The target was a DNA-binding transcriptional regulator of the MarR family from Allokutzneria. Its site comprised strands, loops and neighbouring helices, with nonpolar surface interspersed among charged side chains.

Target sequence: MIQTVTPLSHAVDLSCTVGRLQRALRRASARAAGDSALSNAKVELLLAVGRQPGISVKEVATVLCAAANTVSTLVGDLAEAGLLLRERDPGNRRVVRLALTEDGRTTISDYQDQRRQIISAAAARLAEADRADIERVLPALHRLLEVIERS

Starting minibinder, 94 residues: SDEYYIYDNPEKGHIKIEFRRDGKLILEAHMHKSDDGSLQAWFWFRGKVKIIIYDAKTNELTLKDEKGNLKKLPLGDDPQQSIIDTLKEFFKQQ

The two are predicted to dock like this:
């Protein structure tokens, strides 16, 4: 018998569970926001820009796995709504770079607060051991994500 | 103590600069390099985005706020170091 590091078992189940959790959270957030809810695409765009001020439209398209013209339309809508700042690169005017405005940061903060409340309410129904396990594994999930993103 | 760290990704032309006080992140800037030597550094200061711009064609350093207002900044011999020096001034105000 070989004593080596065992590959992660249940990798497909992990992937499916994470995807279902994400979709359930999105549905709960949309129900709470009603008719004024930002589309999922707009929220994901704002989150991506918030992680890296100065990210280009092309880089956002890559991160979101979306067509450049789709991203350009979303950026235009969000800039008109006052949630994004756009700036052309002085050395290459074909490059447009993005950041959240103060209103854009507030919008994302409110969205994340709402998501936190949904998760906290659900977690309150779990056994303490389950809550502790979820908290404990977060750093490992972060490291896994970083490895996947570097690939 | 006050420290700063530079994280360079030359393949993307992107530099992240973190300013820390006693280990706590106080100011974070993202600098992008263009092929002509122009630079942009994007950062948050008191809840608003600010941009430090070095334009290689005019050889000028400017600060742009969220509303588009411009302020000329001191430029030394090294534009990247001049941006870092300006960021240090903002860091000291925190």
């Amino acid at each position: 018998m070989i004593q080596t590091v065992t590959p992660l078992s249940h990798a497909v189940d992990l992937s499916c569970t994470v995807g279902r959790l994400q979709r359930a959270l999105r549905r709960a957030s949309a129900r709470a926001a009603g008719d004024s809810a930002l589309s999922n695409a707009k929220v994901e765009l704002l989150l991506a820009v918030g992680r890296q001020p100065g990210i280009s439209v092309k880089e956002v398209a890559t991160v979101l796995c979306a067509a450049a013209n789709t991203v350009s339309t979303l950026v235009g809508d969000l800039a008109e709504a006052g949630l994004l700042l756009r700036e052309r690169d002085p050395g290459n005017r074909r490059v447009v770079r993005l950041a959240l405005t103060e209103d854009g940061r507030t919008t994302i903060s409110d969205y994340q607060d709402q998501r936190r409340q949904i998760i906290s309410a659900a977690a309150a129904r779990l056994a303490e051991a389950d809550r502790a396990d979820i908290e404990r594994v977060l750093p490992a999930l972060h490291r896994l994500l970083e490895v996947i993103e570097r690939s | 103590s006050d420290e700063y760290y530079i994280y360079d990704n030359p393949e993307k032309g992107h530099i992240k600069i973190e300013f820390r006080r006693d280990g706590k992140l106080i100011l974070e800037a993202h600098m992008h390099k263009s092929d002509d030597g122009s630079l942009q550094a994007w950062f948050w200061f008191r809840g608003k985005v600010k941009i430090i711009i070095y334009d290689a064609k005019t050889n000028e350093l400017t600060l742009k706020d969220e509303k588009g207002n411009l302020k000329k900044l001191p430029l030394g011999d090294d534009p990247q170091q001049s941006i870092i020096d300006t960021l240090k001034e903002f860091f000291k105000q925190q």

All structures and outcomes were computed from models of the interface rather than measured.

The first mutant, D55R with K64D, was predicted to bind more loosely than the starting design, which remained the working design. Binder Lys64 had formed a salt bridge with target Glu87, whereas aspartate brought like charges together. This reversal probably mattered more than the change at position 55, which only grazed target Pro90 with either side chain.

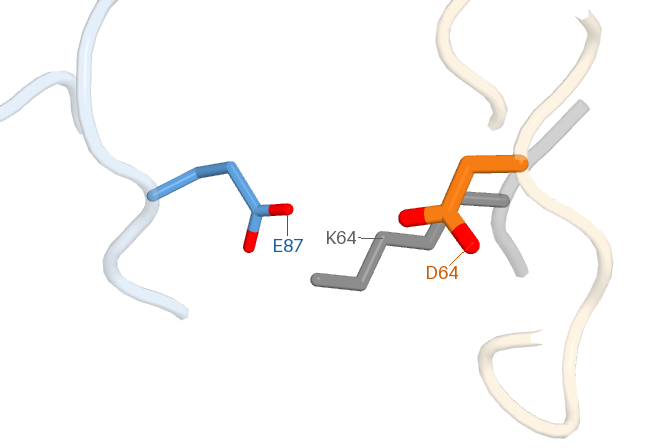
K64D beside target Glu87, with the old side chain in gray, the new in orange and target residues in blue. Throughout, dashed lines are the polar contacts of just the one model drawn; the text goes by what most predictions agree on, which may be fewer bonds.

When S34R was modelled, the complex was destabilized. The binder's serine had hydrogen-bonded to target Asp89 and rested against Gly91. Arginine formed a salt bridge with Asp89 but also approached target Arg97, suggesting that a small neutral donor better suited these mixed charges.

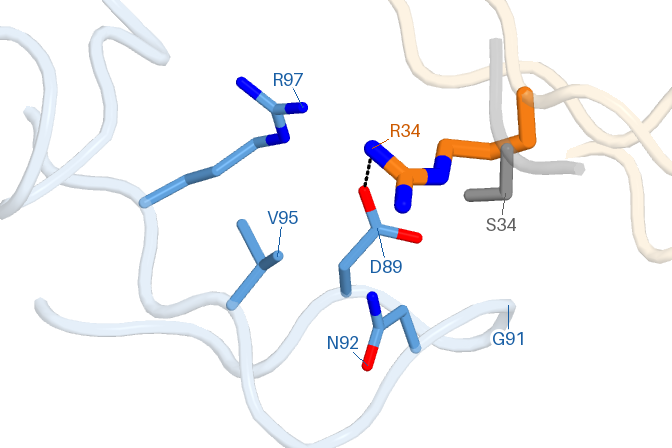
S34R among target Asp89, Gly91 and Arg97.

For G47R with V49F, the model indicated essentially unaltered binding. Binder Arg47 paired with target Glu102, and Phe49 reached target Leu85 as well as Ala99. Binder Glu66, however, lost its hydrogen bond to the target backbone, perhaps offsetting these gains. Neither mutation was kept.

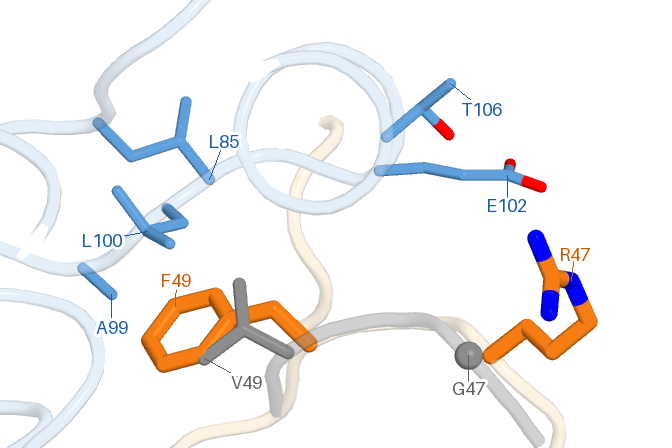
V49F and G47R with target Leu85, Ala99 and Glu102.

Together, D36L and D55E lowered predicted binding. Binder Asp36 had rested on target Gly91, but leucine found no lasting partner, and Glu55 remained peripheral. Binder Ser38 and Lys57 also lost contact with target Pro90, suggesting a weaker hold on that loop.

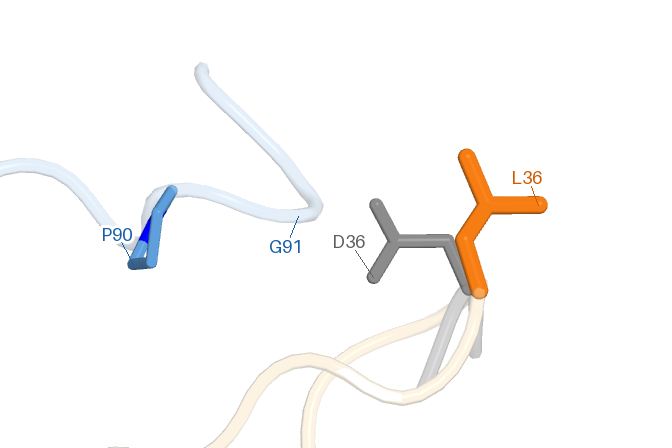
D36L near target Pro90 and Gly91.

Against the working design, the mutant combining K48A, K57R, K64A and E66K lost on predicted affinity. The alanines removed salt bridges to target Glu102 and Glu87, and binder Lys66 gave up the glutamate's contacts with target Thr101 and Glu102. Binder Arg57 preserved the hydrogen bond to the backbone of target Pro90. No single loss could be held responsible.

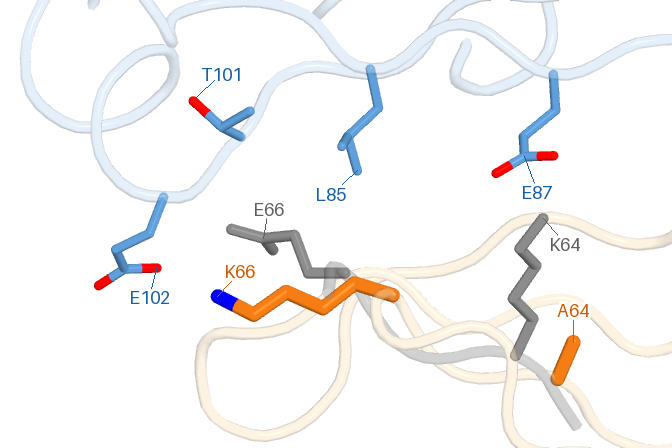
E66K and K64A with target Leu85, Glu87, Thr101 and Glu102.

Bearing I51V, the binder was predicted to bind more strongly, and this mutant became the working design. Isoleucine had pressed against target Glu87, which the shorter valine scarcely reached. Binder Trp42 now met target Leu85, and binder Trp44 hydrogen-bonded to the backbone of target Leu100. Trimming this strand residue may have let the sheet settle differently.

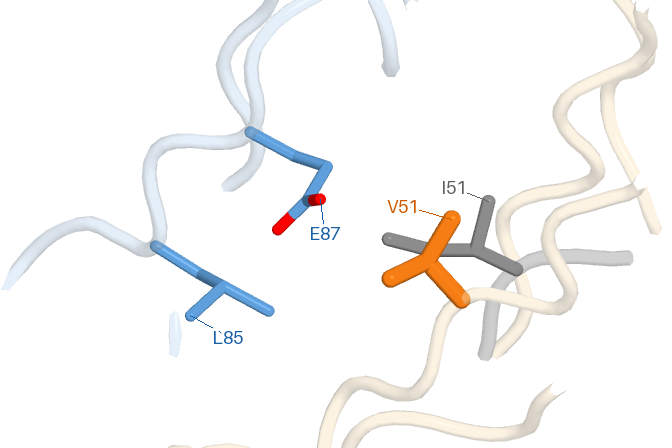
I51V opposite target Leu85 and Glu87.

The K12R and I53E mutant was computed to be roughly on par with the working design and was not retained. Binder Arg12 only brushed target Gln52 and Glu59. Binder Glu53 kept the isoleucine's contact with target Pro90 while placing negative charge near Glu87, with little apparent net cost.

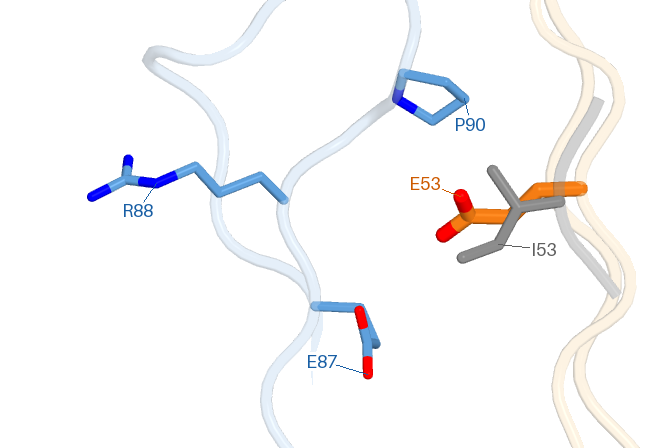
I53E beside target Glu87, Arg88 and Pro90.

Modelling S38A with V51E gave a less stable complex. Binder Ala38 still lay against target Pro90, as serine had, but binder Glu51 introduced a like charge beside target Glu87. Repulsion was a plausible cause, although binder Gln40 also lost its hydrogen bond to the backbone of target Arg88.

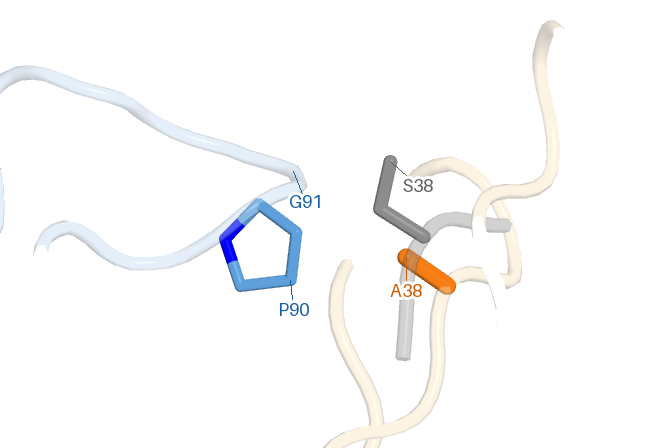
S38A beside target Pro90 and Gly91.

For K12N, H30I, G47Q and V49W together, the model indicated greatly impaired binding. Binder Ile30 lost the histidine's contact with target Pro53, from which binder Trp44 also withdrew, and position 12 stayed unengaged. New hydrogen bonds, from binder Gln47 to target Arg105 and binder Trp49 to target Leu100, evidently did not compensate.

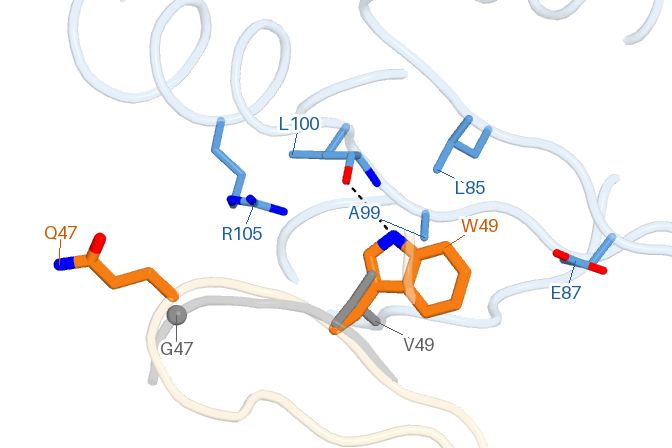
V49W and G47Q near target Leu85, Leu100 and Arg105, with the old binder laid onto the new pose.

The pairing of E11D and E66D reduced predicted binding. Binder position 11 had no stable target contact in either form. Binder Glu66 had lain against target Thr101 and hydrogen-bonded to the backbone of Glu102, and aspartate, one methylene shorter, seemed unable to span that distance.

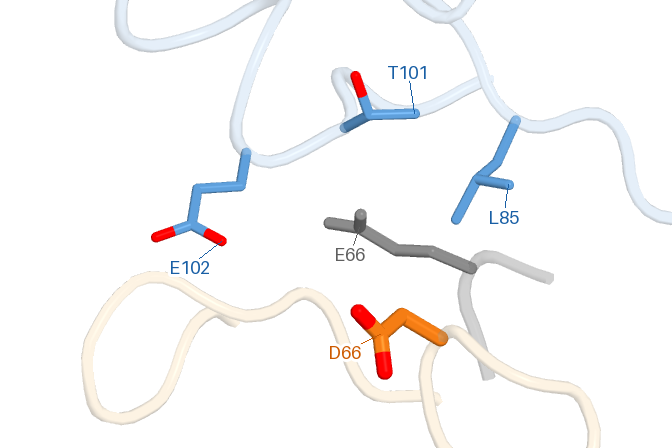
E66D with target Leu85, Thr101 and Glu102.

Compared with the working design, K12W with S38L lost heavily on predicted affinity. Binder Trp12 reached target Glu59, Thr62 and Val63, where lysine had been unengaged, and binder Leu38 covered target Gly91 as well as Pro90. Yet the binder shifted, and its Ser34 and Gln40 lost their hydrogen bonds to target Asp89 and Arg88, respectively. The added bulk may have displaced the sheet.

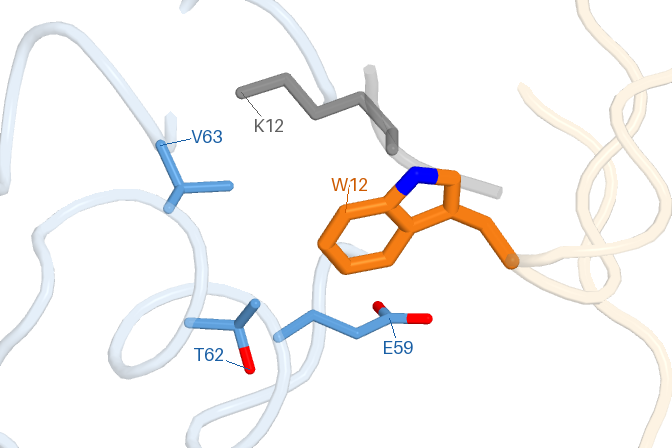
K12W near target Glu59, Thr62 and Val63, with the old binder laid onto the new pose.

Carrying V49A and E66D, the binder was expected to bind far less strongly. Its Val49 had nestled against target Leu85, Leu100 and Thr101, a patch that alanine hardly reached. Binder Asp66 again lacked the backbone hydrogen bond, and the pose moved. Since the earlier E66D mutant had suffered less, lost nonpolar packing probably added to the penalty.

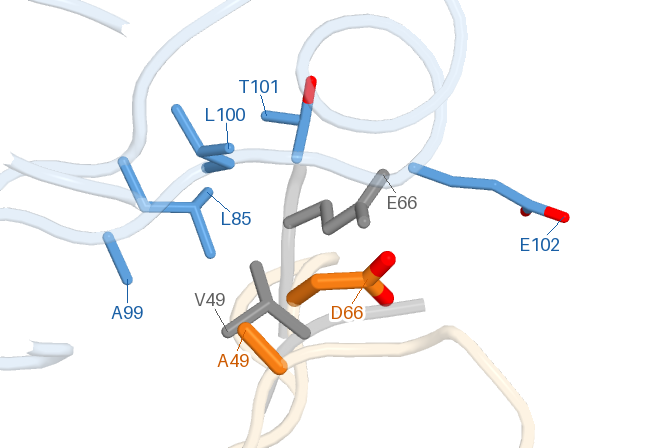
V49A and E66D with target Leu85, Leu100, Thr101 and Glu102.

When E11R, H32Q, W44E and V49E were modelled together, the complex was greatly destabilized. The binder could not be placed reliably, so no new contacts could be assigned. Its His32, Trp44 and Val49 had covered target residues including Gly54, Pro53 and Leu85, and replacing them with glutamine and glutamates presumably undermined that packing.

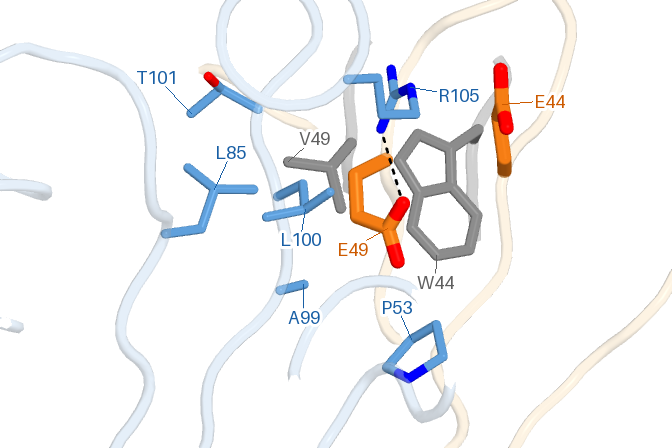
V49E and W44E with target Pro53, Leu85, Leu100 and Arg105.

Combining H32Y and Q40N raised predicted binding, and both entered the working design. Binder Tyr32 kept the histidine's contacts with target Pro53, Gly54 and Arg97, adding hydrogen bonds to Gln52 and the Ile55 backbone. Binder Asn40 bonded to target Asp89 instead of the Arg88 backbone, and binder Lys12 gained a salt bridge to target Glu59. Tyrosine's longer reach may have helped, though it was not tested alone.

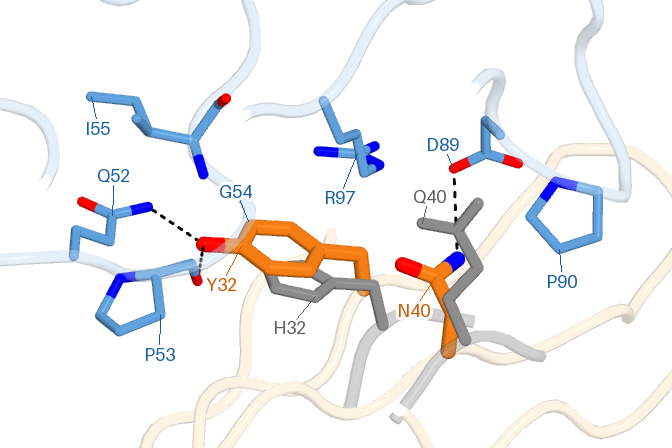
H32Y and Q40N among target Gln52, Pro53, Ile55, Asp89 and Arg97.

Against that working design, the D36N, N40Q, W42F and W44V mutant won on predicted affinity and was adopted. Restored binder Gln40 regained the backbone of target Arg88, while binder Phe42 covered the same residues as tryptophan. Binder Val44 kept only target Arg105, and binder Asn36 merely skimmed target Gly91. Target Arg105 gained a hydrogen bond to the backbone of binder Gly47 and a salt bridge to binder Glu66, possibly because the smaller side chains left room.

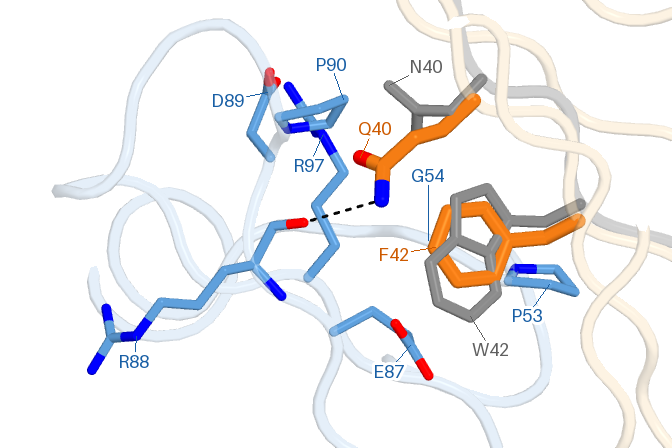
W42F and N40Q with target Pro53, Glu87, Arg88, Pro90 and Arg97.

This mutant was the best overall, with predicted binding far better than that of the starting design, from which it differed by H32Y, D36N, W42F, W44V and I51V.

Final sequence: SDEYYIYDNPEKGHIKIEFRRDGKLILEAHMYKSDNGSLQAFFVFRGKVKVIIYDAKTNELTLKDEKGNLKKLPLGDDPQQSIIDTLKEFFKQQ

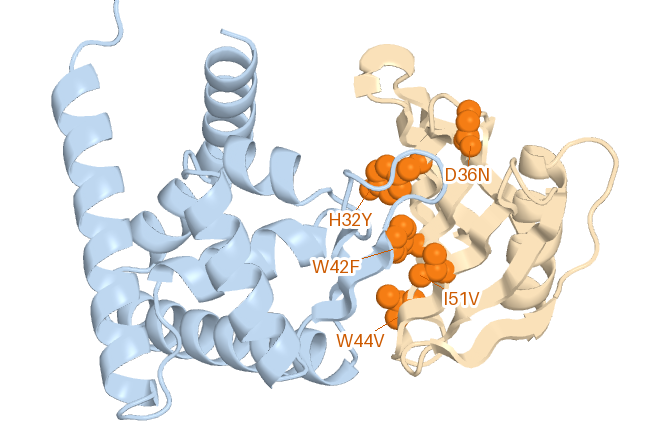
The final complex, with the target in pale blue, the binder in pale orange and side chains that differ from the start as orange spheres.

Overall, the predictions favored aromatic side chains at binder positions 32 and 42, lying over target Pro53, Gly54 and Arg97, with tyrosine at 32 also supplying hydrogen bonds. Compact nonpolar residues suited binder positions 44, 49 and 51, although phenylalanine was tolerated at 49. The target stretch from Arg88 to Gly91 was best met by binder Ser34, Ser38 and Gln40. Around these, the favored designs paired binder Lys48 and Lys64 with target Glu102 and Glu87, and kept binder Glu66, long enough to reach the target backbone.

The predictions disfavored acidic residues at binder positions 51 and 64, bulk at 34 and 38, a shortened or positive side chain at 66, and alanine, tryptophan or glutamate at 49. Most of these preferences were inferred from combined mutations, since only S34R and I51V were modelled alone.